Q: What surface of the target does the binder cover?

A: The binder, a nanobody, covers a helix of the UPF0235 protein AUJ89_03740, the loop that follows it and the neighbouring strands.

Q: The target sequence is: MKLINIKVIANAKRNEVIEEEGRLKVRCRAPAVEGKANKAVIALLAKHLDVKKSRIKIGRGEKSAEKVIEVHF

The starting nanobody is: QLQLVESGGGLVQAGGSLRLSCTASGRTKSMGWFRQGPGKEREFVARITVLVGITYYADSVKGRFTISRDNAKNTLYLQMNSLKSEDTAVYYCAARPLTPDYDEDVYYSWGKGTRVTVSS

This is the structural model for those sequences.
Amino acid sequence: MKLINIKVIANAKRNEVIEEEGRLKVRCRAPAVEGKANKAVIALLAKHLDVKKSRIKIGRGEKSAEKVIEVHF
Amino acid sequence: QLQLVESGGGLVQAGGSLRLSCTASGRTKSMGWFRQGPGKEREFVARITVLVGITYYADSVKGRFTISRDNAKNTLYLQMNSLKSEDTAVYYCAARPLTPDYDEDVYYSWGKGTRVTVSS
Repeated sequence: MKLINIKVIANAKRNEVIEEEGRLKVRCRAPAVEGKANKAVIALLAKHLDVKKSRIKIGRGEKSAEKVIEVHF
Repeated sequence: QLQLVESGGGLVQAGGSLRLSCTASGRTKSMGWFRQGPGKEREFVARITVLVGITYYADSVKGRFTISRDNAKNTLYLQMNSLKSEDTAVYYCAARPLTPDYDEDVYYSWGKGTRVTVSS
């Protein structure tokens, strides 16, 4: 299992994943409505990491813009 | 465009070992190896994801082949041990480029291949 720190920017103009020092910044078009933004974040991370969505879980910060993501092997 | 350059192919006796290398010209989100044997379709061999390092292997090579990467050199490796005549093929390096636009699908870029011949 690997942990990744992320910062989520909801209601963004475009979908992007940006690698920064010690974290990923995830910009998503999805609104900051609980569930929608989290679902979009998981999909974007799966594309960025090139892994199946089922390997990705939100470990901490489910209701926060700052999250810890679990990537399961 | 992303360029992939393979090296390390050659002739080796069955039971022997060989190490393939592939250097990428740009950033990738995953890299892997495919092979095409005489009279066969191209088949998946192994893949590694770049940021998290998750590895995938075809059943036919599990326990014998090890995929790895050197991030500093942007270079992919395939260590092939306990080689069999069935491993004879042209081995292709493949990679999915890292792009910022996540509204589009990303297809593999391919190297020209390196030939591996395993003699009995």

How are the mutations judged?

A: Every structure and every effect on binding is computed, not measured. Each design is built on the best so far, the incumbent, and compared with it. Numbering is sequential along each chain, not by an antibody scheme.

Q: Does mutating the binder's Val52 to Asp and Arg96 to Thr reduce its affinity?

A: Yes, predicted affinity falls sharply. In the incumbent, Val52 rests against target Lys2, Leu49 and Val71, while Arg96 forms a salt bridge with target Asp50. The variant has no reliable placement. A charge in a greasy patch and a lost ion pair could each be responsible.

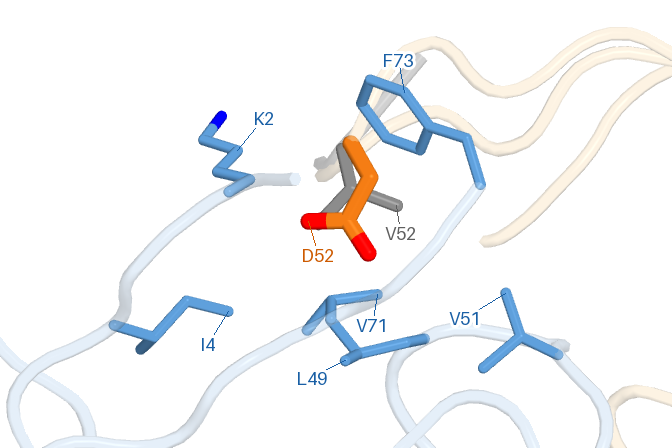
Val52 to Asp, overlaid on the earlier pose near target Leu49 and Val71, with the old side chain gray, the new one orange and target residues blue. Throughout, dashed lines are the polar contacts of just the one model drawn; the text goes by what most predictions agree on, which may be fewer bonds.

Q: Is Ser30 to Arg with Asp103 to Gln likely to gain or lose affinity?

A: A large loss is predicted. Ser30 hydrogen bonds to target Asp50, and Asp103 engages target Asn15 and Arg29. No dependable pose remains. Arginine may be too bulky for serine's place, and glutamine cannot keep the salt bridge to Arg29.

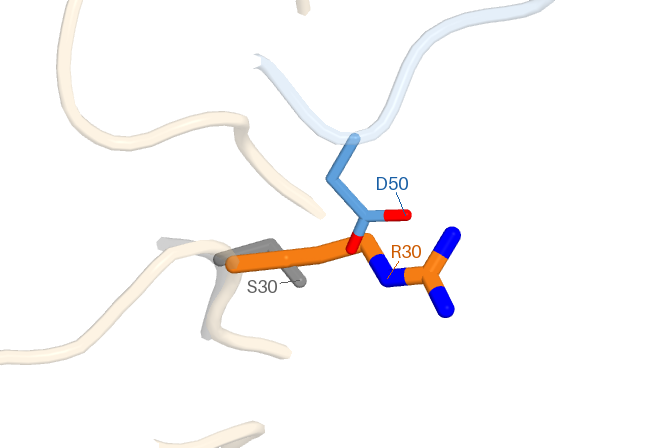
Ser30 to Arg, overlaid on the earlier pose beside target Asp50.

Q: Does Lys29 to Asp weaken or strengthen the association?

A: It greatly weakens the modelled association. Lys29 hydrogen bonds to the backbone of target Lys47 and lies against target His48 and Asp50. Aspartate cannot donate that bond and probably repels Asp50, which may be why no convincing complex emerges.

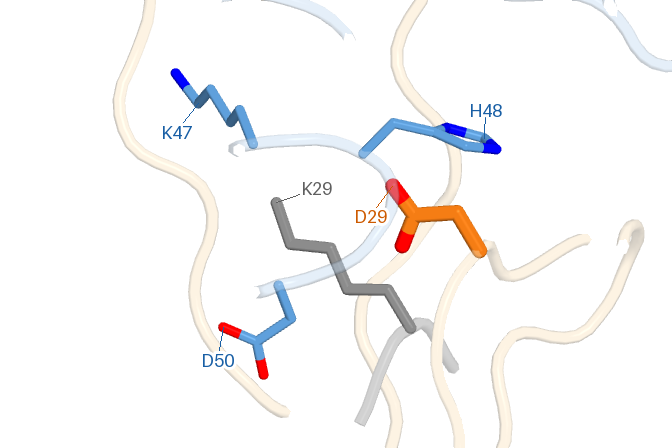
Lys29 to Asp, with target Lys47, His48 and Asp50.

Q: Does Arg96 to Pro compromise recognition of the target?

A: Yes, predicted recognition suffers badly, and the binder's position becomes uncertain. Proline cannot replace arginine's salt bridge to target Asp50, and its ring may also distort the base of the binder's third loop.

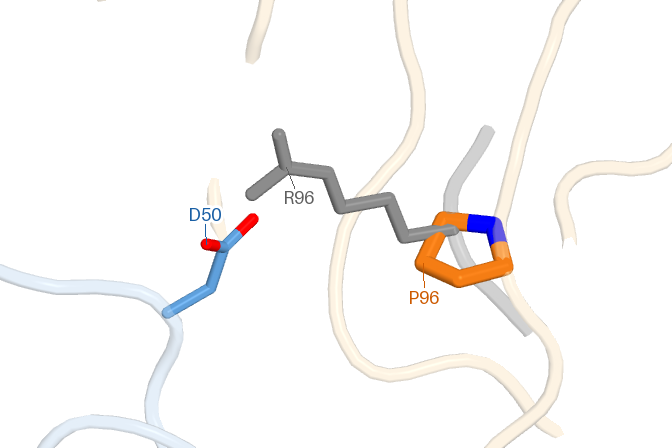
Arg96 to Pro, with target Asp50.

Q: Does Val52 to Ile with Leu98 to Thr reduce affinity?

A: Yes, computed affinity decreases. Ile52 meets target Lys2, Leu49 and Val71 as valine does, but Thr98 only grazes target His48, where leucine packs. The lost packing is a plausible cause, though the extra bulk at 52 cannot be excluded.

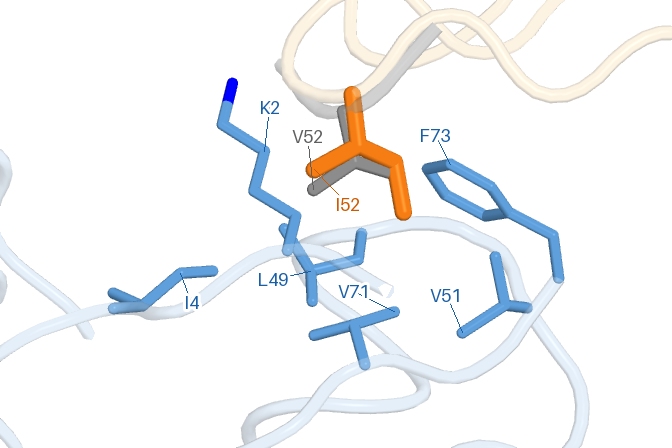
Val52 to Ile, with target Lys2, Leu49 and Val71.

Q: Should Ile54 to Asp gain or lose affinity?

A: It is expected to lose affinity. Ile54 leans on target Arg55 and Phe73, and aspartate trades that packing for a salt bridge with Arg55. Contacts also shift around binder residues 100 to 102. Nonpolar contact seems worth more here than an ion pair.

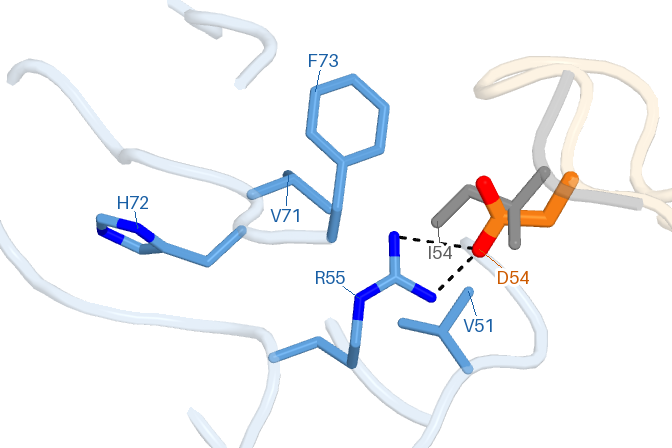
Ile54 to Asp, with target Arg55 and Phe73.

Q: Does Val52 to Arg with Asp103 to His weaken or strengthen the association?

A: The prediction is a much weaker association, without a trustworthy pose. Arginine brings a long, charged side chain to valine's spot by target Leu49 and Val71, while histidine gives up the salt bridge to target Arg29. Either could do the damage.

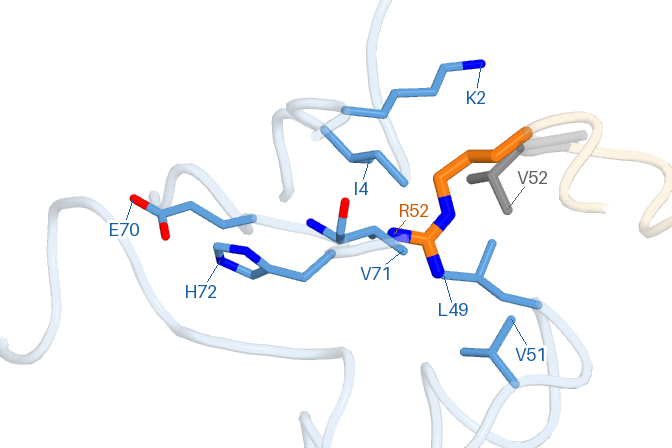
Val52 to Arg, overlaid on the earlier pose near target Lys2, Leu49 and Val71.

Q: Does Leu98 to Phe compromise recognition?

A: No, predicted recognition is about the same. Phenylalanine keeps leucine's contact with target His48 and also reaches target Glu19. Salt bridges to target Arg14 appear, but binder Val52 and Tyr102 lose some contacts, so the changes may cancel. Leucine stays.

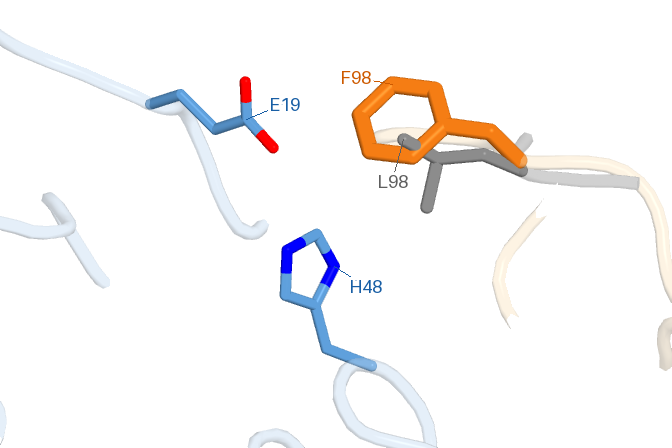
Leu98 to Phe, with target Glu19 and His48.

Q: Does Lys29 to Trp with Arg47 to His reduce affinity?

A: Yes, modelled affinity drops steeply, and the binder has no settled placement. Lys29 lies against target Asp50, and Arg47 holds it through a salt bridge and a hydrogen bond to its backbone. Removing positive charges around that acid is probably costly, as tryptophan's bulk may be.

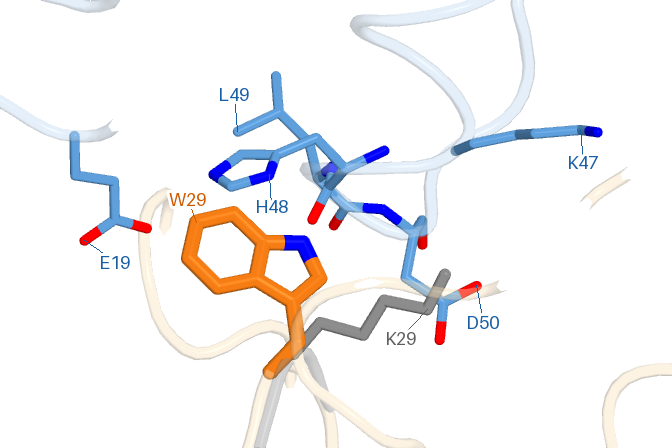
Lys29 to Trp, overlaid on the earlier pose near target Lys47, His48 and Asp50.

Q: Is Thr49 to Trp with Tyr102 to Lys likely to gain or lose affinity?

A: It is predicted to lose a great deal, with no credible pose. Thr49 sits against target Asp50, where tryptophan may not fit. Tyr102 spans target Glu16, Val17, Leu44, Lys47 and His48, hydrogen bonding to the last two, and flexible lysine seems a poor substitute for its ring. The two effects cannot be separated.

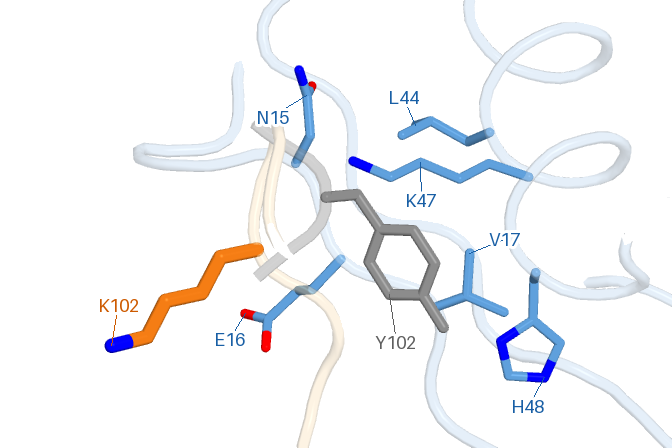
Tyr102 to Lys, with target Val17, Leu44, Lys47 and His48.

Q: Does Thr49 to Val weaken or strengthen the association?

A: It weakens the computed association. Valine contacts target Leu49 and Val51 instead of Asp50, and binder Val52 and Ile54 shift their packing. Since valine and threonine are similar in shape, the hydroxyl probably suits this spot beside an acid.

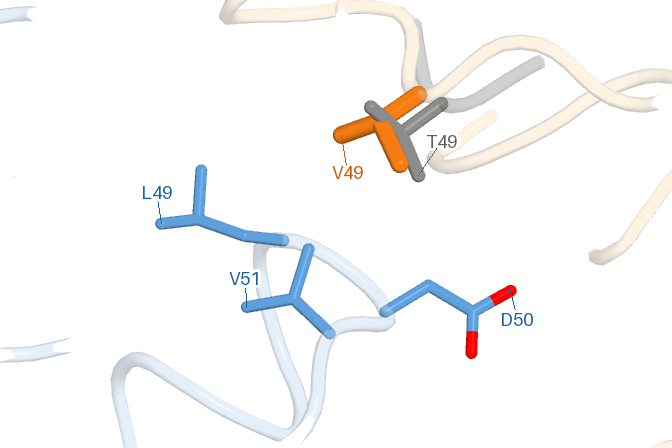
Thr49 to Val, with target Leu49, Asp50 and Val51.

Q: Does Val106 to Glu compromise recognition?

A: No, predicted recognition improves, and this design replaces the start as the incumbent. Valine has no lasting target contact, whereas glutamate brushes target Lys47, perhaps attracted by its charge. Binder Pro100 and Asp103 gain hydrogen bonds to the target backbone, while binder Tyr102 loses its bond to Lys47. So light a touch explains the gain only partly.

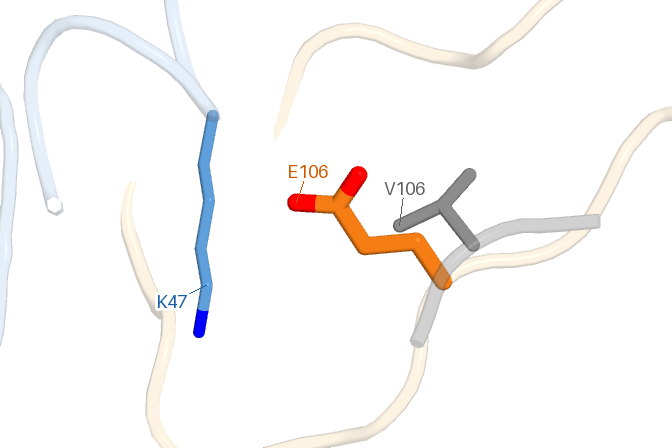
Val106 to Glu, with target Lys47.

Q: Does Ile54 to Leu reduce affinity?

A: No, predicted affinity seems steady. Both isomers rest on target Arg55 and Phe73, and binder Val52 now reaches Phe73 too. The site appears to accept either shape, and the incumbent stands.

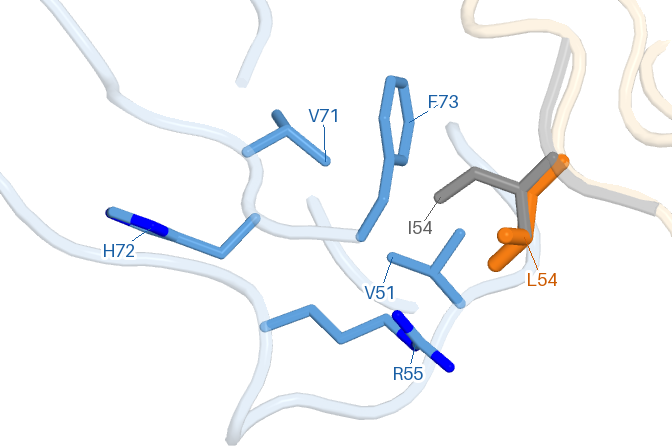
Ile54 to Leu, with target Arg55 and Phe73.

Q: Should Leu51 to Ser gain or lose affinity?

A: A loss is expected. Serine preserves the backbone hydrogen bond to target Lys2 but gives up leucine's packing against target Leu24 and Leu49. A small polar side chain probably leaves that hydrophobic patch uncovered.

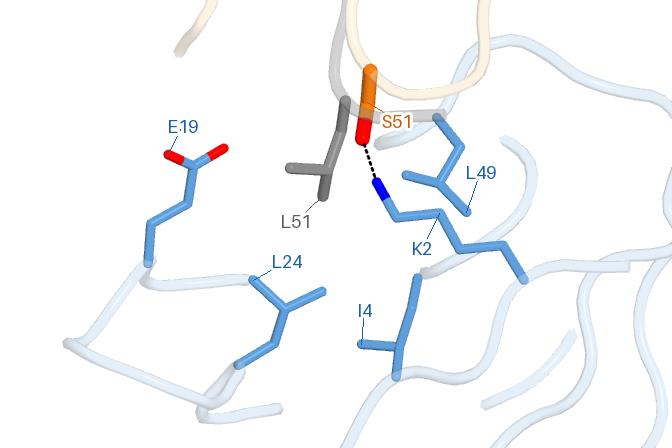
Leu51 to Ser, with target Lys2, Leu24 and Leu49.

Q: Does Leu51 to Tyr weaken or strengthen the association?

A: It strengthens the modelled association, so Tyr51 joins Glu106 in the incumbent. The ring still covers target Leu24 and Leu49 and extends to Ile4 and Glu19, although the backbone bond to target Lys2 is absent in this model. Broader coverage is a likely reason, but contacts also shift elsewhere, with binder Tyr102 regaining its bond to target Lys47.

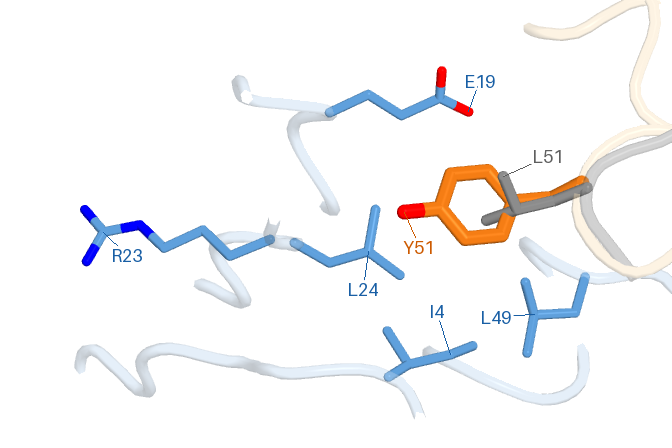
Leu51 to Tyr, with target Ile4, Glu19, Leu24 and Leu49.

Q: Does Tyr51 to Trp compromise recognition?

A: Yes, predicted recognition is severely compromised. Tryptophan touches the same residues as tyrosine and even hydrogen bonds to target Glu19 and Lys2. Binder Tyr102 exchanges its backbone bond to target Lys47 for one to Asn15. These contacts do not explain so large a fall.

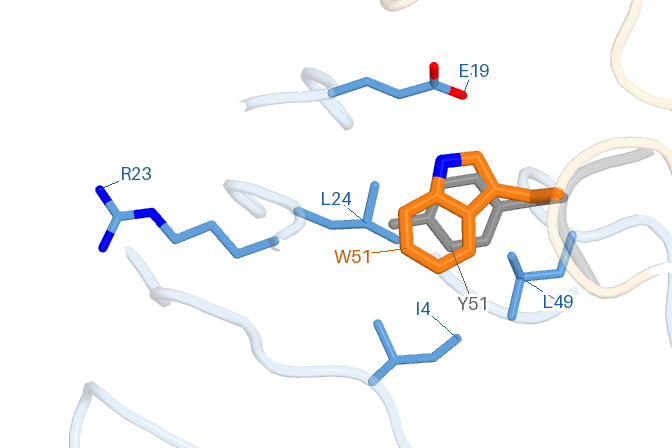
Tyr51 to Trp, with target Ile4, Glu19, Leu24 and Leu49.

Q: Does Ile54 to Leu with Arg96 to Lys reduce affinity?

A: No, computed affinity increases, and both mutations are kept. Leu54 retains the contacts with target Arg55 and Phe73, and binder Val52 also reaches Phe73. Lys96 keeps the salt bridge to target Asp50 and adds packing against it, though binder Glu106 now brings a like charge near that acid. Leucine's earlier neutrality hints at lysine or the combination, but lysine is not tested alone.

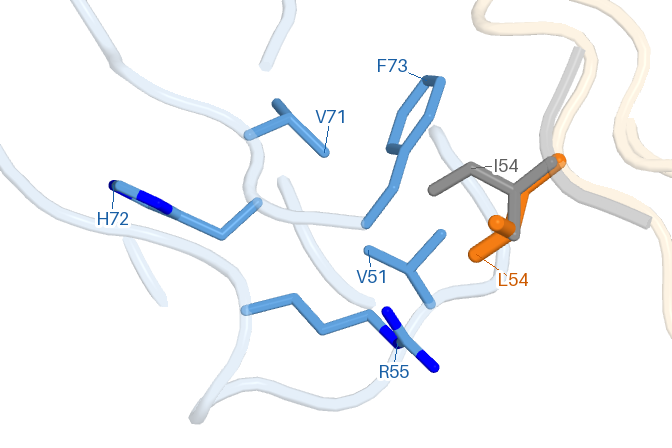
Ile54 to Leu, with target Arg55, Val71 and Phe73.

Q: Is Asp101 to Asn with Glu104 to Asn likely to gain or lose affinity?

A: Likely neither: predicted affinity holds, and the incumbent stays. Asp101 has no stable contact, and Asn101 only skims target Arg14, Asn15 and Glu16. Asn104 loses glutamate's backbone hydrogen bond to target Lys47. These two negative charges appear dispensable.

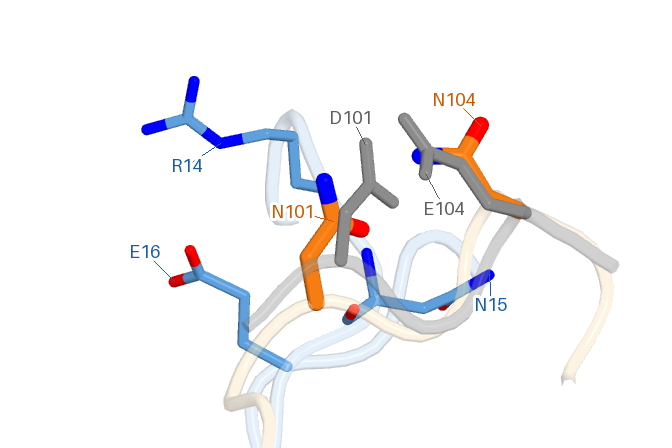
Asp101 to Asn and Glu104 to Asn, with target Arg14, Asn15 and Glu16.

Q: Which design is best overall?

A: The one carrying Leu51 to Tyr, Ile54 to Leu, Arg96 to Lys and Val106 to Glu. It is predicted to bind far better than the start, with a confidently modelled interface.

Its sequence is: QLQLVESGGGLVQAGGSLRLSCTASGRTKSMGWFRQGPGKEREFVARITVYVGLTYYADSVKGRFTISRDNAKNTLYLQMNSLKSEDTAVYYCAAKPLTPDYDEDEYYSWGKGTRVTVSS

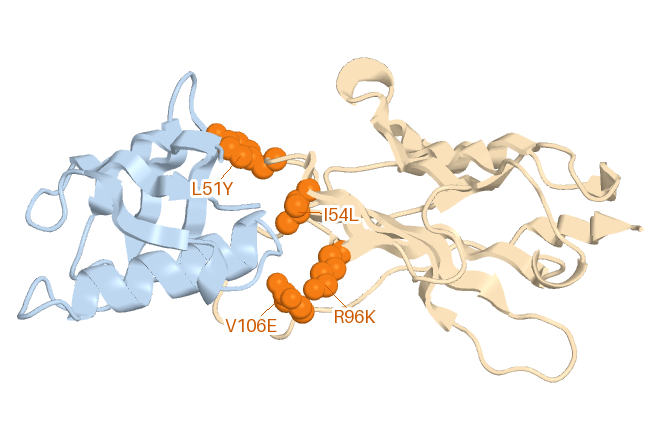
The final complex, with the target pale blue, the binder pale orange and side chains that differ from the start as orange spheres.

Q: What does this target want from a binder?

A: The predictions favor positive and hydroxyl side chains around target Asp50: binder Lys29, Ser30, Arg47, Thr49 and lysine or arginine at 96. Over target Leu24, Leu49, Val71 and Phe73, they favor hydrophobic cover from binder Tyr51, Val52 and leucine or isoleucine at 54. Along the target helix, they favor binder Glu106 and accept leucine or phenylalanine at 98. Binder Tyr102 also looks central, though it is changed only alongside another mutation, as are Ser30, Arg47, Val52 and Asp103.

They argue against aspartate at binder positions 29 or 54, valine at 49, serine or tryptophan at 51 and proline at 96. Less certainly, they disfavor either charge at 52.